Designing an antibody Fv against PilZ

An arginine on a strand of the target, the gammaproteobacterial pilus assembly protein PilZ, was the landmark of this site: both chains of the starting antibody Fv met it. All structures and outcomes here came from a prediction model rather than measurement, and real binding may differ.

Target: MVDNDRRVHSRTALSAKVKVVHEQFGEFVFSTRDISDGGVFIVLNDEPFAPQLGDKVTVQVQGLPVPAPTLDMVVVRQTNDGFGLQFDQNDE

Starting Fv: VH: QVQLQESGPGLVEPSGTLSLTCAVSGGSVSSNYAWTWVRQTPGTGLEWIGEIDNSEMPDYNPSLKSRVTISVDKSKNQFSLKLSSVIAADTAAYYCARLDQRKAKIDYWGQGTLVTVSS VL: DIQMTQSPSSLSASVGDRVSITCRASQNVNKNFNWYQQKPGKAPKLLINAASKLQSGVPSRVSGSGSGTDFTLTISSLQSEDFATYYCQQLYILPVTFGQGTKVEIK

Numbering runs sequentially along each chain. That arginine, target R77, formed salt bridges with heavy-chain D53 and D59, while light-chain L94 lay against it. Each round tested swaps on the best design so far, called the reference.

Round 1. Light-chain I93W replaced a CDR-L3 isoleucine resting on target Q78 and T79. In this variant, the predicted interaction was greatly weakened. No reliable binding arrangement emerged, perhaps because the indole was too bulky to fit beside that strand.

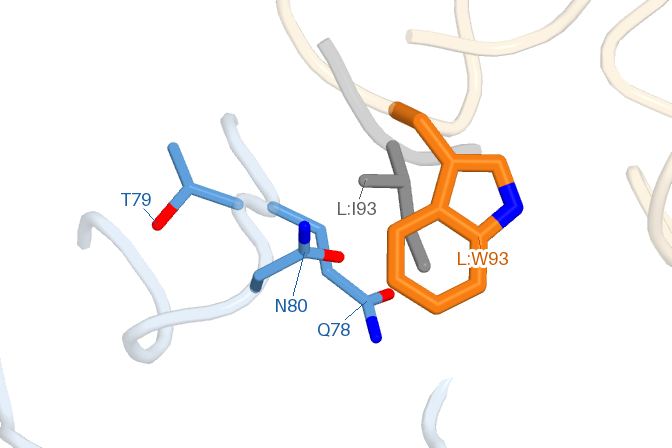
Light-chain I93W beside target Q78, T79 and N80, with the old side chain gray, the new one orange and target residues blue. Throughout, dashed lines are the polar contacts of just the one model drawn; a bond that most other predictions lack is treated as absent in the text.

Round 2. Heavy-chain N32R lengthened a CDR-H1 residue that only grazed target Q86, Q89 and D91. Predicted binding held, and the reference stayed. The arginine made a salt bridge with target D91, possibly too exposed to water to be worth much.

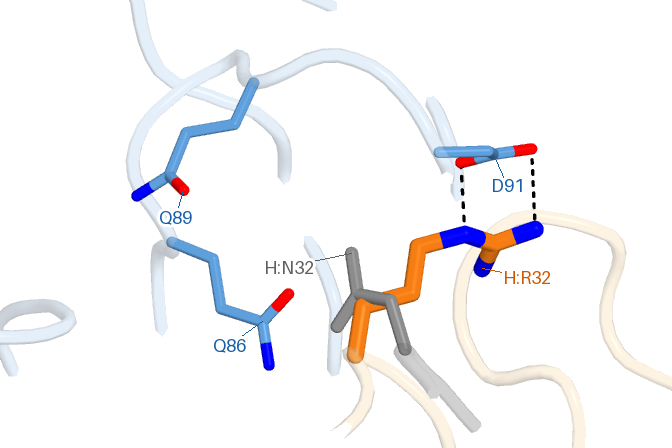
Heavy-chain N32R near target Q86, Q89 and D91.

Round 3. Heavy-chain R102A came with light-chain K31N. The CDR-H3 arginine had leaned on target V74 and hydrogen-bonded to Q86 and the F87 backbone, while the CDR-L1 lysine hardly reached target Q52. The pair worsened modelled binding and left the Fv's placement uncertain. Losing the well-connected arginine was a plausible cause, though neither swap was tested alone.

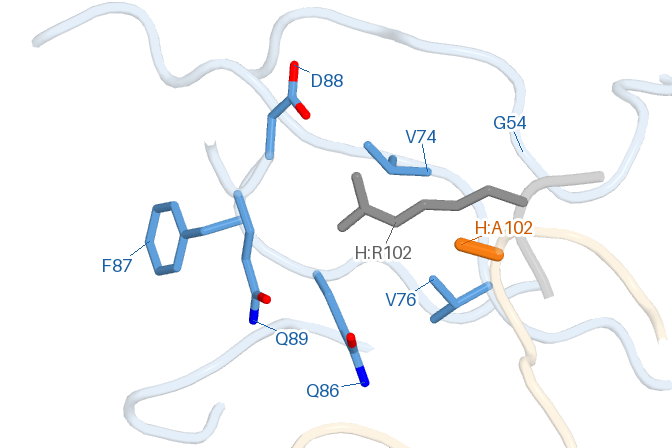
Heavy-chain R102A near target V74, Q86 and F87.

Round 4. Heavy-chain Y33I, at a CDR-H1 position skimming target E92, accompanied light-chain L94I, where leucine lay against target R77 and T79. Put simply, this Fv was predicted to stick less tightly. Heavy-chain I33 found no lasting contact, and light-chain I94 kept target R77 and a backbone hydrogen bond with Q78 but lost T79. Either the missing ring or the altered branching could have been responsible.

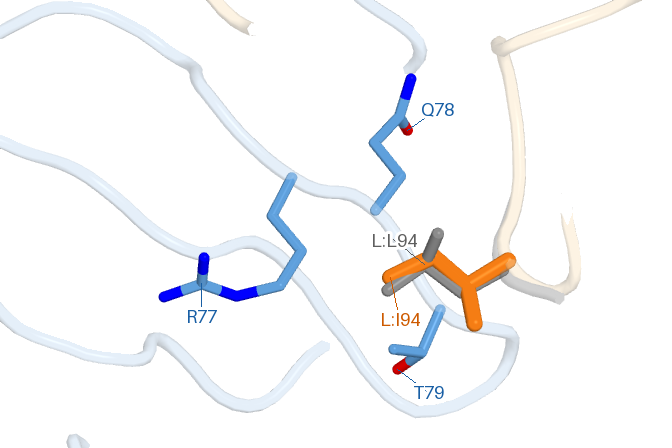
Light-chain L94I beside target R77, Q78 and T79.

Round 5. Light-chain N30S shortened a CDR-L1 residue sitting against target Q52. It probably made no difference, by the model's estimate, and was not kept. Serine still touched that glutamine and hydrogen-bonded to it, so one small polar group apparently stood in for another.

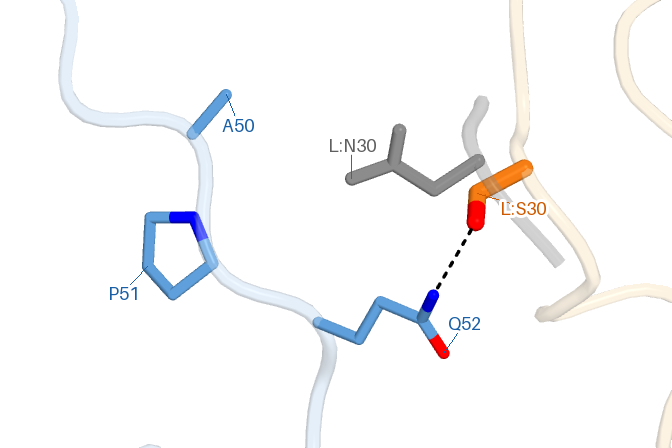
Light-chain N30S beside target A50, P51 and Q52.

Round 6. Heavy-chain R102P and light-chain I93V altered the arginine at target V74, Q86 and F87 and the isoleucine at target Q78 and T79. In this variant, the computed interaction was severely weakened, with no dependable pose. Proline may have distorted CDR-H3 besides removing the arginine, and valine offered less packing surface, but their shares could not be separated.

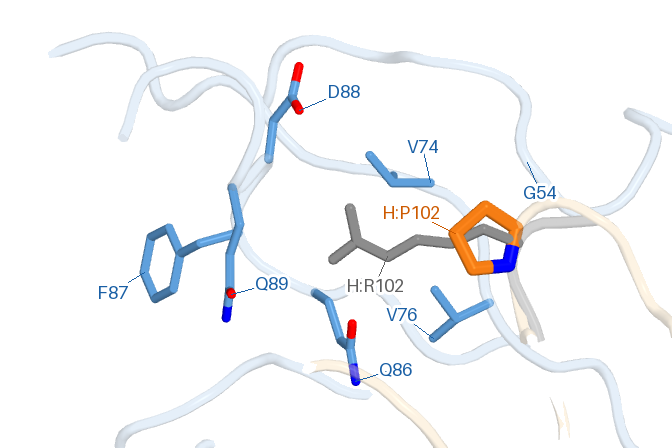
Heavy-chain R102P near target V74, Q86 and F87.

Round 7. Heavy-chain S55L replaced a CDR-H2 serine that had no consistent target contact. Predicted binding improved, making this the reference. Leucine settled onto target G38, and heavy-chain R102 gained contact with target V76. Glycine leaves its backbone accessible, and a larger nonpolar side chain presumably covered it better.

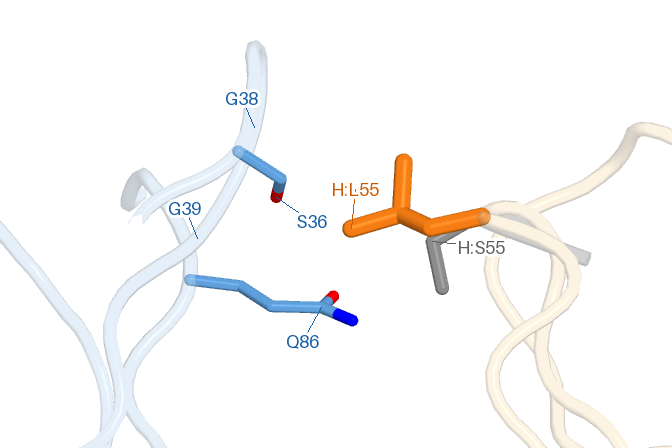
Heavy-chain S55L near target S36, G38, G39 and Q86.

Round 8. Consider heavy-chain D59Y with light-chain L91V, changing a CDR-H2 salt-bridge partner of target R77 and a CDR-L3 leucine that brushed target L53. Together they worsened predicted binding. Tyrosine lay against R77 and heavy-chain E51 gained a bridge to it, but heavy-chain D53 lost its own, and heavy-chain R102 left target V76. The valine stayed marginal. A disturbed charge network was one likely explanation.

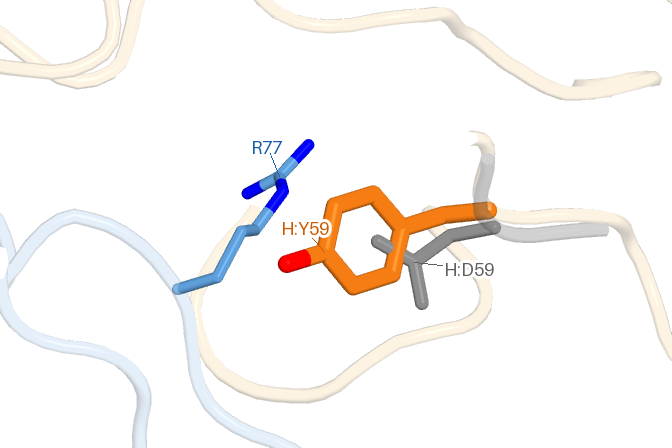
Heavy-chain D59Y beside target R77.

Round 9. Heavy-chain N32D and L55S replaced residues then resting on target D91 and G38, respectively. The result was expected to stick less tightly. The aspartate only skimmed target Q86 and Q89, the serine scarcely met target H9, and light-chain N30 lost a hydrogen bond to the target A50 backbone. Undoing round 7 probably hurt, and repulsion from target D91 may have added to it.

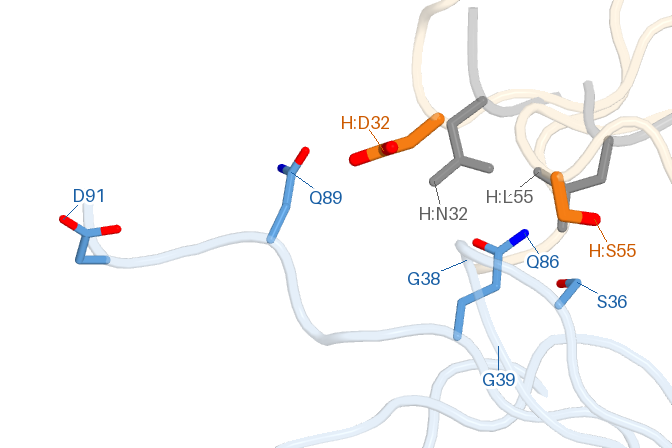
Heavy-chain L55S and N32D with target G38, Q86, Q89 and D91.

Round 10. Light-chain N32Q extended a CDR-L1 asparagine that touched target L53 and hydrogen-bonded to its backbone. The swap improved computed binding and joined the reference. Glutamine kept both interactions and also reached target Q52, although the light-chain K31 backbone lost its bond to that residue. The extra methylene seemingly added packing without sacrificing the amide's grip.

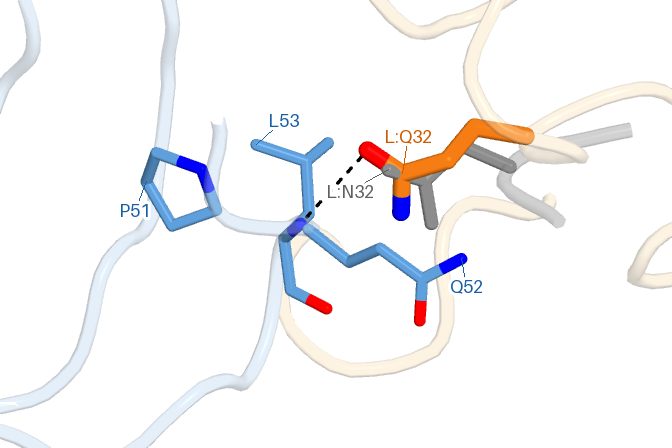
Light-chain N32Q beside target P51, Q52 and L53.

Round 11. Light-chain N30Q changed a residue that now hydrogen-bonded to the target A50 backbone and, through its own backbone, to target Q52. In this variant, the predicted interaction was preserved, and the reference stood. Glutamine retained the A50 bond and Q52 packing but not the Q52 bond, while light-chain I93 slipped off target Q78. Those losses apparently cost little.

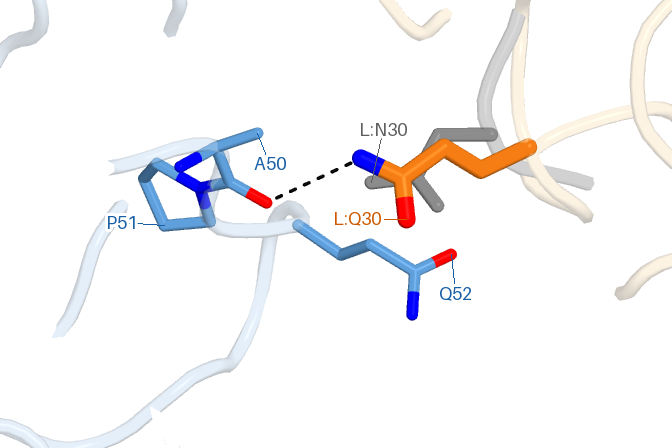
Light-chain N30Q beside target A50, P51 and Q52.

Round 12. Heavy-chain R102N shortened the arginine then spanning target G54, V74 and V76 and bonding to the F87 backbone. Modelled binding worsened sharply. Asparagine managed only a hydrogen bond to target Q89, and new contact between light-chain Y92 and target Q52 did not compensate. This suggested that arginine's reach mattered, consistent with rounds 3 and 6.

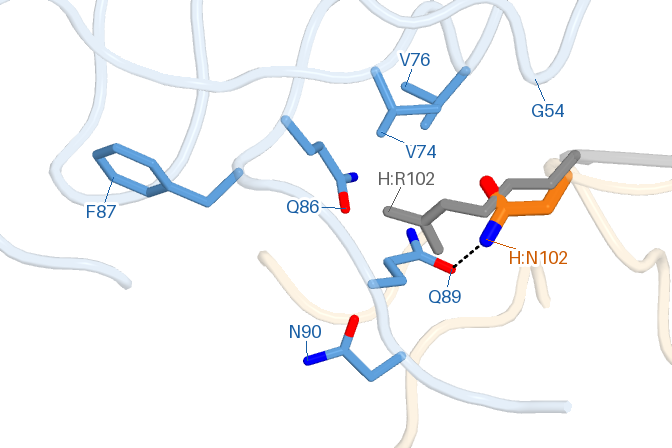
Heavy-chain R102N near target V74, V76, F87 and Q89.

Round 13. Consider heavy-chain N32R plus M57F: the asparagine had grazed target Q86, Q89 and N90, and the CDR-H2 methionine had rested on target R11. The pair improved predicted binding, and both entered the reference. Phenylalanine contacted target R11 and R77, whereas the new arginine merely brushed target D88, Q89 and N90. Aromatic rings pack well against arginines, and N32R had been neutral earlier, but M57F was never tested alone, so the gain belonged to the pair.

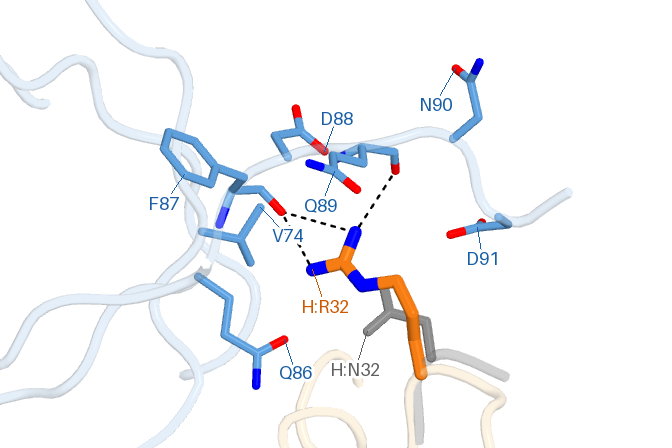
Heavy-chain N32R near target Q86, D88, Q89 and N90.

Round 14. Light-chain N30W replaced the asparagine bonded to target A50 and Q52. Put simply, the Fv was predicted to stick much as before, and the swap was dropped. Tryptophan lay across both residues without the hydrogen bonds, perhaps an even trade of polar contact for surface coverage.

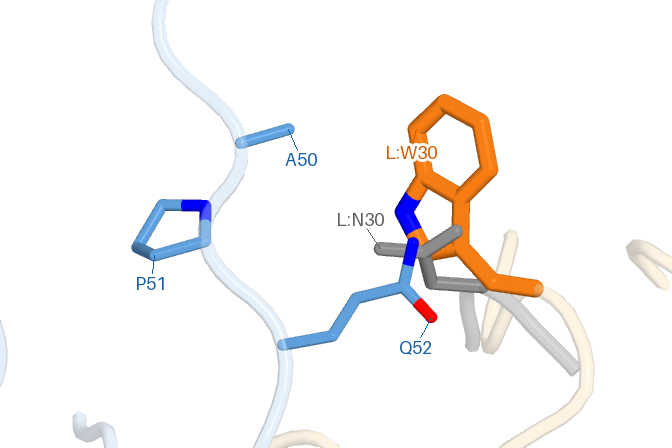
Light-chain N30W beside target A50, P51 and Q52.

Round 15. Light-chain Y92W enlarged the CDR-L3 ring lying on target Q78. It impaired predicted binding. Tryptophan added target A50 and P51 to that contact, but light-chain Q32 and I93 lost their packing with target L53 and Q78, respectively. The larger ring may have displaced its neighbours.

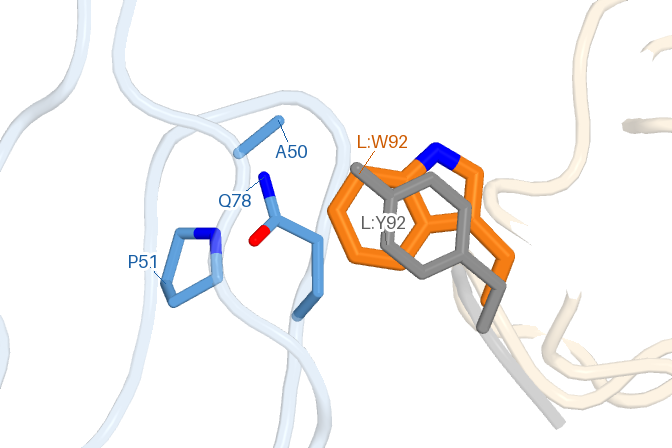
Light-chain Y92W near target A50, P51 and Q78.

Round 16. Heavy-chain L55S and Q101S trimmed the leucine now covering target H9, G38 and Q86 and a CDR-H3 glutamine that touched target V76 and bonded to its backbone. In this variant, the modelled interaction was weakened. Heavy-chain S55 hydrogen-bonded to target S36 and R77, while heavy-chain S101 still touched V76 but lost the bond. The new polar contacts apparently could not repay the combined losses.

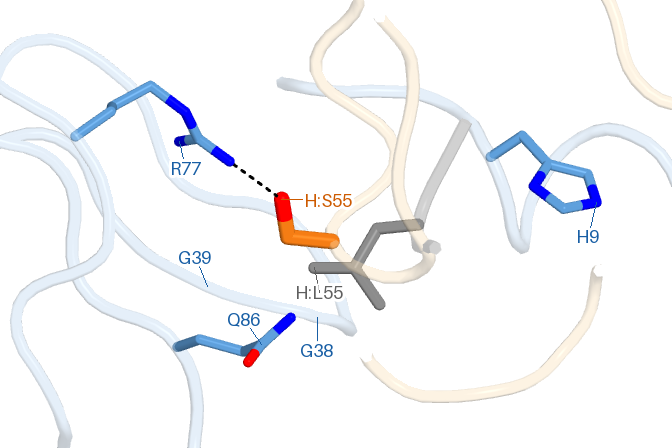
Heavy-chain L55S near target H9, G38, R77 and Q86.

Round 17. Light-chain Q32L replaced the glutamine lying on target Q52 and L53 and bonding to the L53 backbone. Predicted binding worsened drastically. Leucine kept the packing but could not make that bond, and light-chain N30 lost its backbone-mediated bonds to target A50 and Q52 despite gaining another to Q52. An amide here probably held CDR-L1 in register.

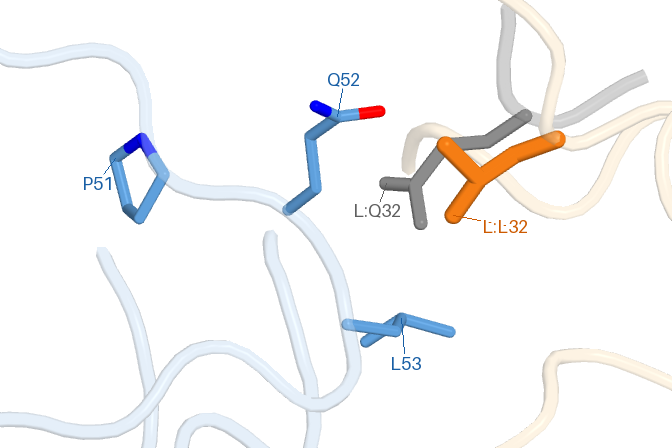
Light-chain Q32L beside target P51, Q52 and L53.

Round 18. Consider heavy-chain N54D, at a CDR-H2 asparagine hydrogen-bonded to target Q86. It worsened computed binding. Aspartate kept the bond, so the contacts did not explain the drop, though extra charge in an already acidic loop may have been costly.

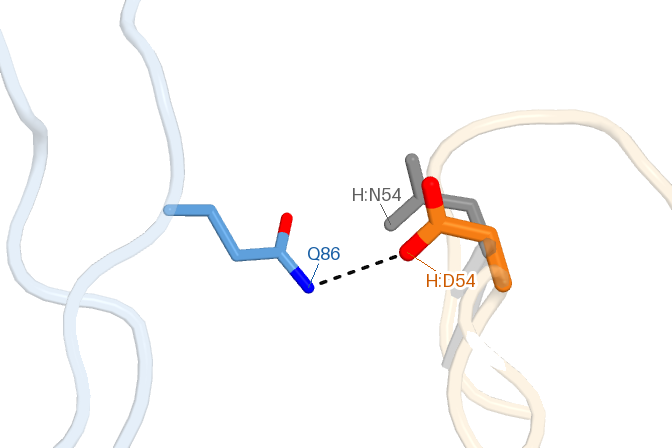
Heavy-chain N54D beside target Q86.

The best design was the round 13 reference, carrying heavy-chain N32R, S55L and M57F with light-chain N32Q. It was predicted to bind far better than the starting Fv, with a confidently modelled interface.

Final Fv: VH: QVQLQESGPGLVEPSGTLSLTCAVSGGSVSSRYAWTWVRQTPGTGLEWIGEIDNLEFPDYNPSLKSRVTISVDKSKNQFSLKLSSVIAADTAAYYCARLDQRKAKIDYWGQGTLVTVSS VL: DIQMTQSPSSLSASVGDRVSITCRASQNVNKQFNWYQQKPGKAPKLLINAASKLQSGVPSRVSGSGSGTDFTLTISSLQSEDFATYYCQQLYILPVTFGQGTKVEIK

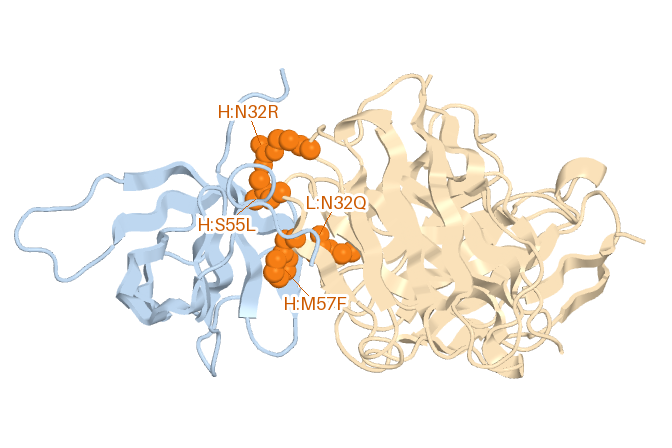
The whole final complex, with the target pale blue, the binder pale orange and side chains changed from the start as orange spheres.

For this target, the predictions favored surrounding its R77 with acidic heavy-chain D53 and D59, with an aromatic at heavy-chain 57 adopted alongside heavy-chain R32. They preferred leucine at heavy-chain 55 over target G38, a neutral amide at heavy-chain 54 facing target Q86, and a long arginine at heavy-chain 102 along target V74. On the light chain, they favored glutamine at 32 for bonding to the target L53 backbone, and the original Y92, I93 and L94 along the target strand from R77 to T79. Light-chain 30 tolerated small and large residues alike.

The predictions argued against tryptophan at light-chain 92 or 93, a purely nonpolar residue at light-chain 32, an acid at heavy-chain 54, and shorter side chains at heavy-chain 55 or 102.